# A nanobody against an Arsenicicoccus FeoA domain

The target is a FeoA domain-containing protein from Arsenicicoccus: MPSLEDRVPLGSAPLRAPARVVEVVAAAAPRRRLAELGLRPGAVVQARSRTSGGGRVVAVDGSRIALDRATVSGLIVELADAELADVELTDVEGSAR

The starting nanobody is: QVKLEESGGGLVQAGRSLRLSCAASEHLSSFIWMGWFRQAPGKERESVAVIMVRSGRTSYADSVKGRFTISRDNAKKTLYLQMNSLKPEDTAVYYCAALSRSYGLEESWGQGTQVTVSS

Modelled complex:
Amino acid sequence: MPSLEDRVPLGSAPLRAPARVVEVVAAAAPRRRLAELGLRPGAVVQARSRTSGGGRVVAVDGSRIALDRATVSGLIVELADAELADVELTDVEGSAR
Amino acid sequence: QVKLEESGGGLVQAGRSLRLSCAASEHLSSFIWMGWFRQAPGKERESVAVIMVRSGRTSYADSVKGRFTISRDNAKKTLYLQMNSLKPEDTAVYYCAALSRSYGLEESWGQGTQVTVSS
């Protein structure tokens, strides 16, 4: 499991740096919708730019989507390389943070 | 608040090297991440290299991998970017930035230093 000290909300991640989603903190319905957009644990994403309300335009799976402040605060990430690797991460085996 | 001051920019010929420095007003352990970003005219600011301060994990833009190295000197409270094999495409204003642990996850930014790579 990645160290908790390396985790930040996507809203605090460096822009245009590859990051891996390690946890999605949201109610079940919003979490399902995020997963359908590719925003699930293990996904590699980038926060590309800020929006005026504290949100981010996020790149995932070749698409760019705008997410509001509340959503990007619940997307917990760690820095990653651009390659999609099955690294030793995720709360698949761990408890909630 | 945290102050970050970049230095080391300038005009340099393609193929040569340059080292940027970013002096911080606090110990580097007070940051979650620090990094170098750049912005060329008419382009979006982009991440160049980022380090997670506690773990030392780094991330690089694909365009600079193998040529640029981020590093730090904790005693001098300084972050570095060693830029080797410079290309005209590396021409930009380079910014140092950091996310503070102690100021409610506040990002701090330097004023930028110009790097110009001539062919």

Numbering is sequential along each chain. Every structure and binding effect here comes from a prediction model, with nothing measured.

The site is mostly loops. The binder's W33, F37 and V50 gather around target P14. Its CDR2 reaches the target's acidic E5 and D6 and the stretch around L79, while binder E44 and E107 pair with target R16 and R50.

## CDR2 and the stretch around target L79

Round 1 tries M52R/L105S/E107W, and predicted affinity decreases sharply. The model cannot place the binder with confidence, so only the old contacts offer clues. Binder M52 lay against target D6 and L79, and arginine puts a charge beside that leucine. Tryptophan at 107 cannot keep the salt bridge to target R50.

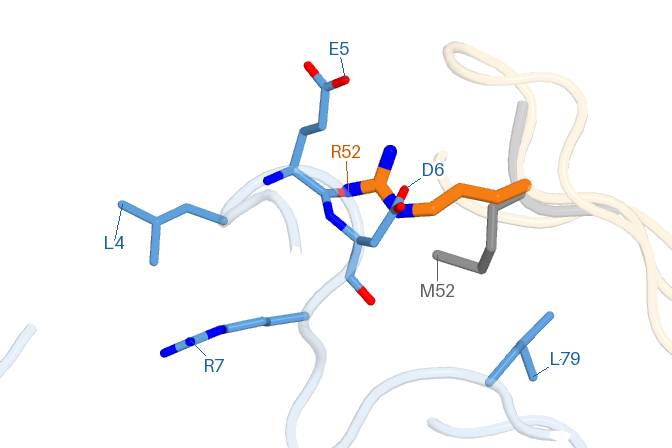
M52R near target D6 and L79, overlaid on the earlier pose, with the old side chain gray, the new one orange and target residues blue. These views use one predicted model apiece and draw its polar contacts as dashes; the description keeps to bonds found in a majority of the models.

Round 2, T58V/S59N, is predicted to improve binding. Binder T58 only grazed target D81, but in a shifted pose V58 rests on target A85 and forms a backbone hydrogen bond with E83. N59 keeps serine's contacts with target L79 and A80, adding P18 and a hydrogen bond to D81's backbone. Binder G56 also pairs with the backbone of target A85, suggesting that the two chains now lie more snugly together. Both replacements are kept.

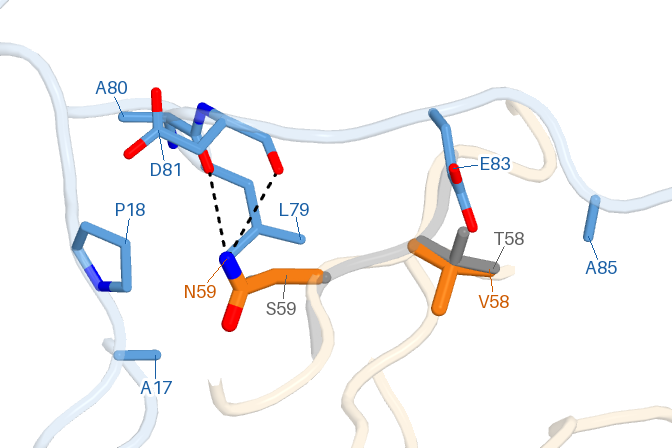
T58V/S59N beside target P18, A80, D81, E83 and A85, with the old binder overlaid on the new pose.

In round 3, M52Y/L105M makes binding much less likely, by the model, and no reliable pose emerges. A rigid ring may fit poorly where binder M52 met target D6 and L79, though replacing L105, which touched target P9, could also matter.

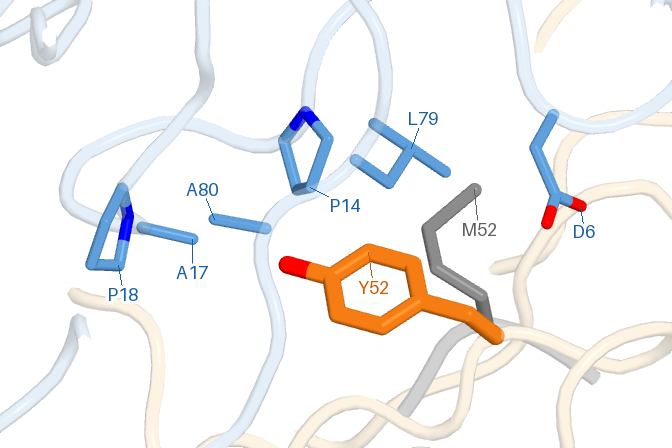
M52Y near target D6, P14 and L79.

Round 4 brings M52H/R54K/G56L, which is expected to hurt. Binder H52 still touches target D6 and L79, K54 still touches E5, and L56 retains the backbone bond to A85. These contacts do not explain the decline.

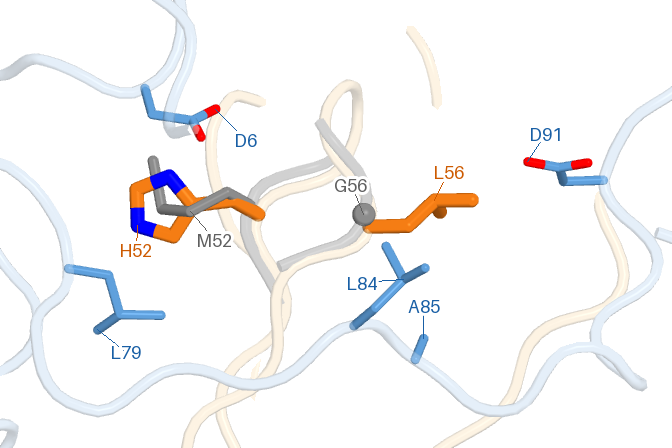
M52H and G56L near target D6, L79 and A85.

With R54F/N59R in round 5, predicted affinity decreases. Binder F54 rests on target E5 as arginine did. R59 keeps target P18 but loses L79 and the hydrogen bonds to A80 and D81, so asparagine's short amide probably suits this backbone better. Binder W33 also slips off target A13.

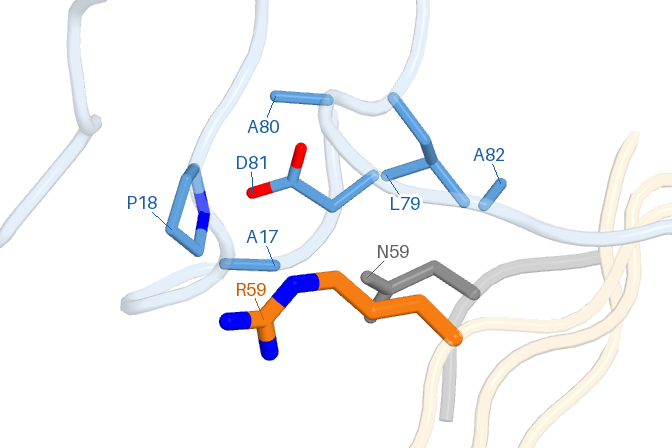
N59R beside target P18, L79, A80 and D81.

## The acidic patch and the loop around target P14

Round 6, R54S/S55R/L99I, is predicted to be beneficial. Binder S54 adds a hydrogen bond to target E5. R55 turns serine's hydrogen bond with target D6 into a salt bridge and also bonds to S3, so the positive charge may be better placed here. I99 sits more loosely on target S12 than leucine did. Elsewhere, binder F37 and R45 reach target L15, and E44 pairs with target R64. All three replacements join the best design so far.

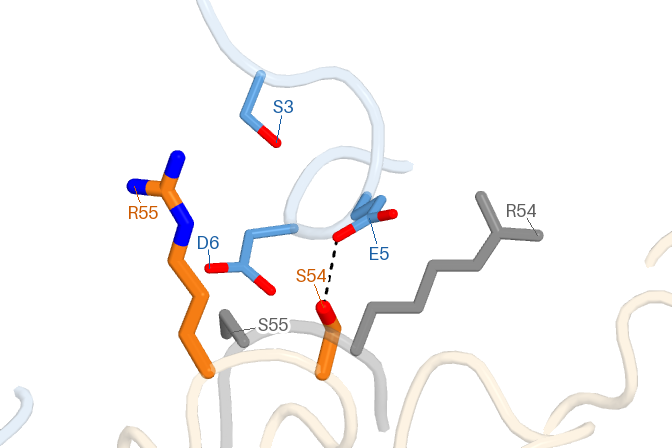
R54S/S55R beside target S3, E5 and D6.

For round 7, W33I/G56Y/I99S is predicted to impair binding severely. Binder I33 still covers target A13 and P14 but lacks the indole NH that bonded to S12's backbone. S99 now bonds there, and Y56 keeps the backbone link to target A85. Yet the pose shifts and the framework leaves target L15, perhaps because the bulky tryptophan helped seat this loop.

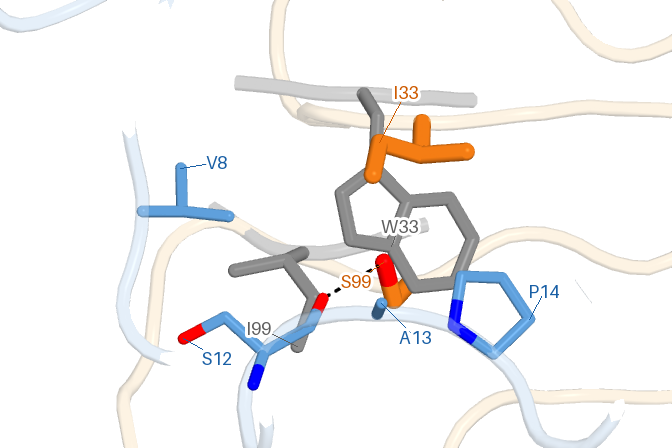
W33I and I99S near target S12, A13 and P14.

Round 8's W33L/G56E/N59H is expected to hurt badly, leaving the pose uncertain. Leucine cannot supply binder W33's hydrogen bond, glutamate adds charge near the target's acidic E83 and D86, and histidine may not reproduce N59's bonds. Any of these could contribute.

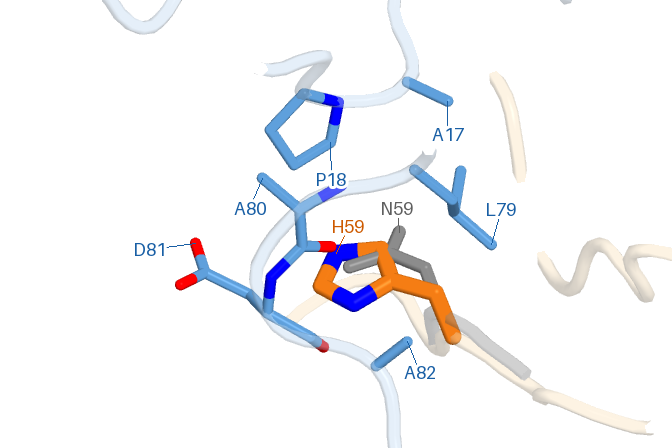
N59H near target P18, A80 and D81, overlaid on the earlier pose.

Predicted affinity falls steeply with round 9's V50Y/R55Q/N59M, and the model finds no dependable arrangement. Tyrosine may crowd target P14 where binder V50 sat. Glutamine gives up the charge facing target D6, and methionine cannot donate asparagine's hydrogen bonds.

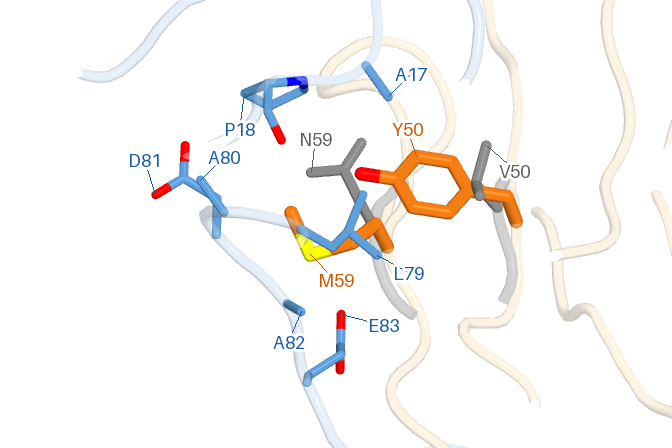
V50Y and N59M near target A17, P18, L79 and A80, overlaid on the earlier pose.

## CDR3 and its neighbors

Round 10, R55S/V58T/L105D, is predicted to be strongly deleterious. Binder D105 leaves target P9 and S12 for a salt bridge with R69 and backbone hydrogen bonds to R50 and R56. Meanwhile, S55 has only a hydrogen bond to target D6, and both T58 and G56 lose their backbone pairing with target E83 and A85. The new CDR3 contacts apparently cannot make up for the loosened CDR2.

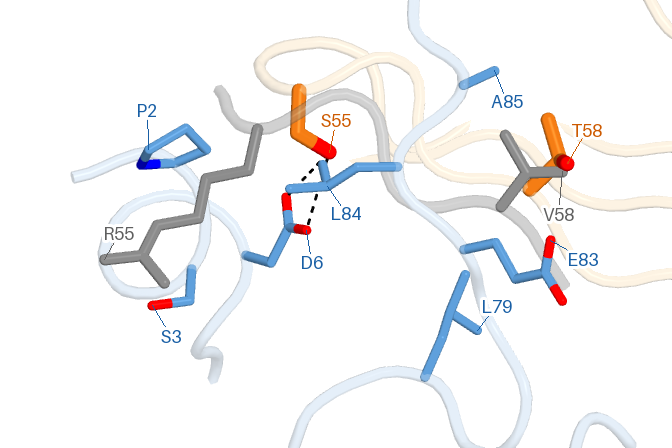
R55S and V58T near target S3, D6, E83 and A85.

I32K/E107A, in round 11, leaves the design far less likely to bind, by the model. Binder K32 trades nonpolar contact with target V8 for hydrogen bonds to the backbone of E5 and R7. A107 loses the salt bridge to target R50, although binder E106 takes it over. The framework's lost contacts with target L15 and R64 may matter too.

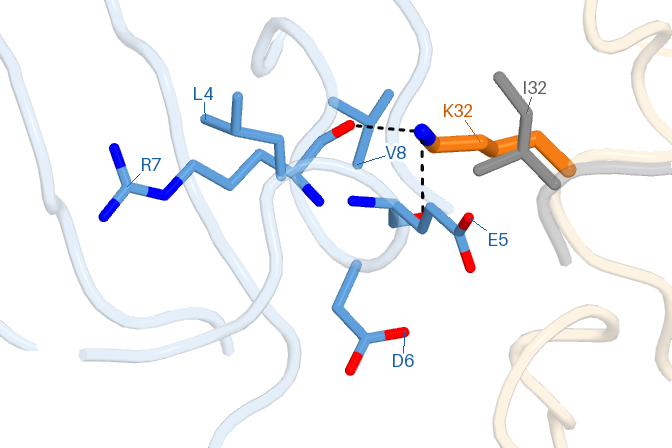
I32K beside target E5, R7 and V8.

Round 12 tests W33F/R101L, and predicted affinity drops greatly, with no trustworthy pose. Binder R101 only brushed target E5, which casts suspicion on position 33 without settling the matter. Phenylalanine is aromatic but smaller than tryptophan, and it cannot hydrogen bond to target S12.

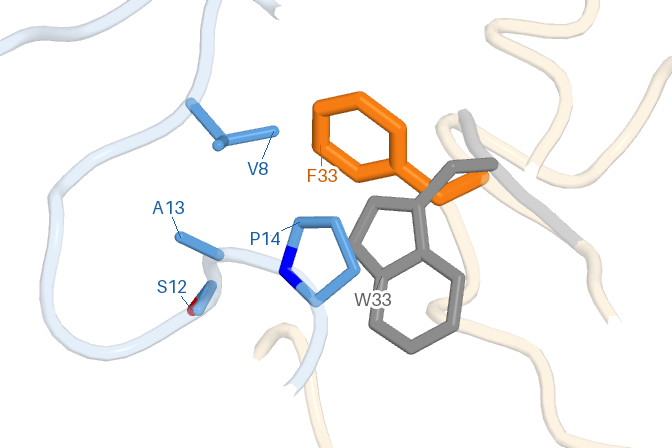
W33F near target S12, A13 and P14, overlaid on the earlier pose.

In round 13, S54W/R57K/L105I is expected to hurt considerably. Binder W54 touches target E5 without serine's hydrogen bond, and K57 touches A82 without arginine's. I105 exchanges packing on target P9 and S12 for a backbone bond to R56. Binder N59 also releases target D81, so CDR2's polar contacts seem broadly weakened.

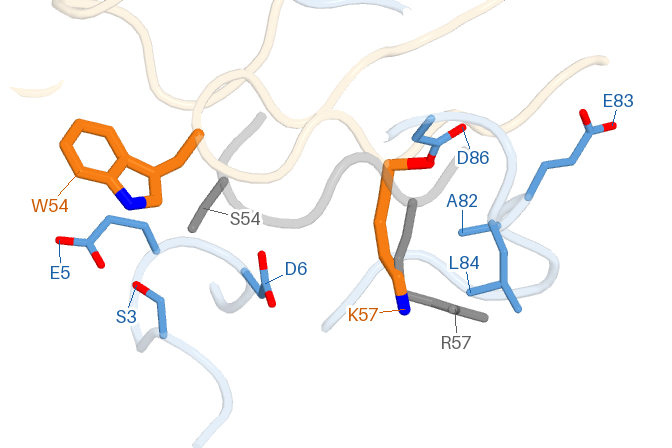
S54W and R57K near target E5, D6, A82 and E83.

## The backbone pairing at target E83 and A85

Round 14, G56V/V58F, is predicted to impair binding greatly, and the binder's placement becomes unclear. Both old residues hydrogen bonded backbone to backbone, with target A85 and E83 respectively. Larger side chains might obstruct that close approach.

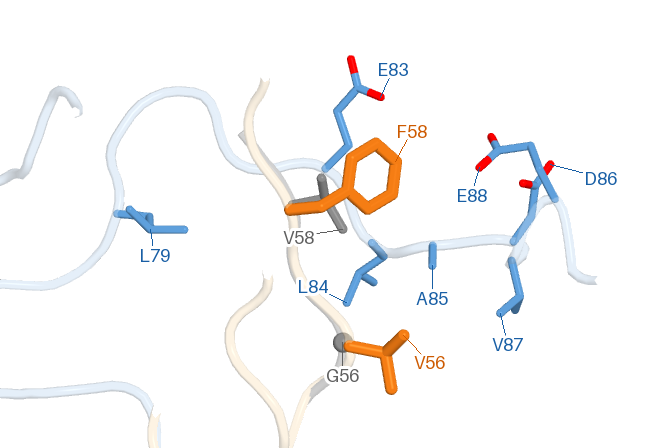
G56V/V58F near target E83, L84 and A85.

Round 15's V58F/R101N/L105I also brings a large decrease in predicted affinity and no convincing pose. Sharing V58F with round 14 suggests that a ring fits poorly against target A85. However, L105I appeared in round 13 too, and the loss of binder R101's faint touch on target E5 cannot be ruled out.

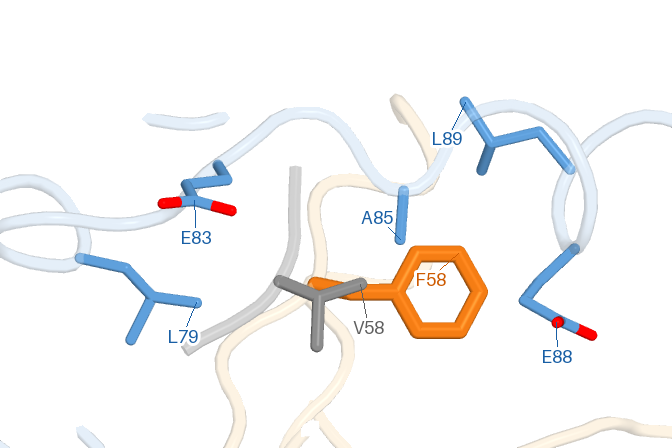
V58F near target L79, E83 and A85.

## The contacts at target D6 and S12

For round 16, S54G/R55L/R101K is predicted to be highly deleterious. Binder G54 loses the hydrogen bond to target E5. L55 still lies on target D6 and bonds through its backbone, but the salt bridge is gone, a plausible cost on this acidic patch. K101 makes no lasting contact, and the framework leaves target L15 and R64.

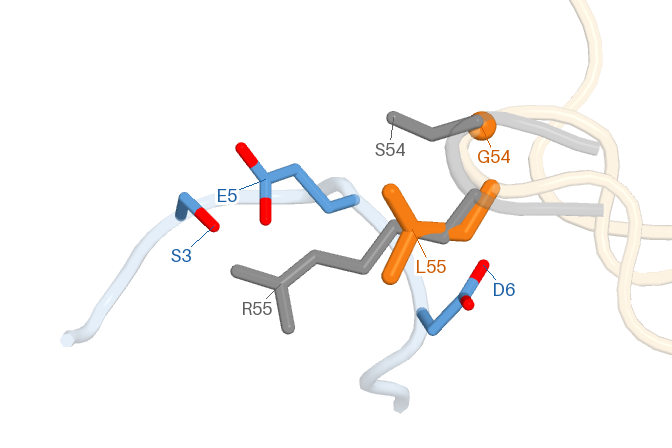
S54G/R55L beside target S3, E5 and D6.

With R101Y/Y103D/G104P in round 17, predicted affinity increases. Neither binder Y101 nor D103 touches the target steadily. P104 gains a backbone hydrogen bond to target S12 that glycine lacked, perhaps because proline stiffens CDR3 in a useful shape. Binder W33 adds a bond to target A13 and M52 reaches V8, although S54 loses its bond to E5. All three replacements are kept.

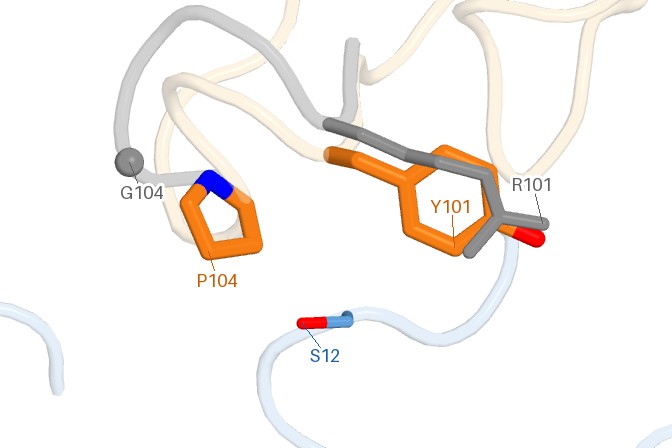
R101Y and G104P shown with target S12, with the old binder overlaid on the new pose.

## What the predictions favor

The best design overall combines rounds 2, 6 and 17. It has a confidently modelled interface and is predicted to bind far better than the starting nanobody.

Its sequence is: QVKLEESGGGLVQAGRSLRLSCAASEHLSSFIWMGWFRQAPGKERESVAVIMVSRGRVNYADSVKGRFTISRDNAKKTLYLQMNSLKPEDTAVYYCAAISYSDPLEESWGQGTQVTVSS

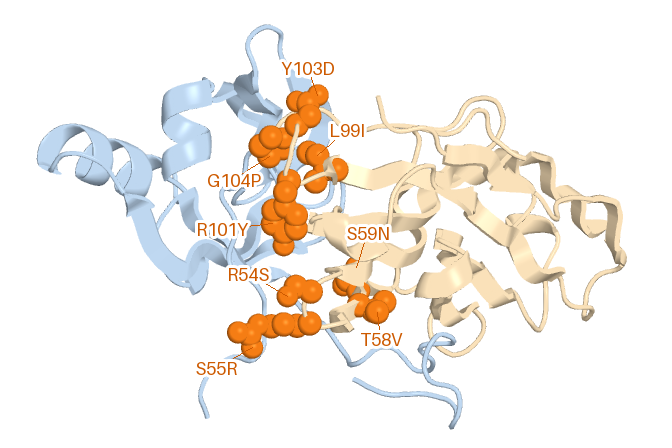
The whole final complex, target pale blue and binder pale orange, with side chains that differ from the start as orange spheres.

Replacements always came in groups, so preferences at single positions are inferences. Around target S12 to P14, the predictions favor a large hydrogen-bond donor at binder position 33 (tryptophan), a compact nonpolar V50 and a flexible M52, with P104 bonding through its backbone.

Along target L79 to A85, they favor close backbone contact, with a tiny G56, a small nonpolar V58 and the amide of N59. Charges should be complementary: binder R55 and R57 face target D6 and E5, binder E44 meets target R16, R48 and R64, and binder E106 and E107 meet target R50.

The changes to avoid, by the model, are shrinking W33, removing the charge at 55 or 107, and putting rings or other bulky groups at binder positions 50, 52, 56 or 58.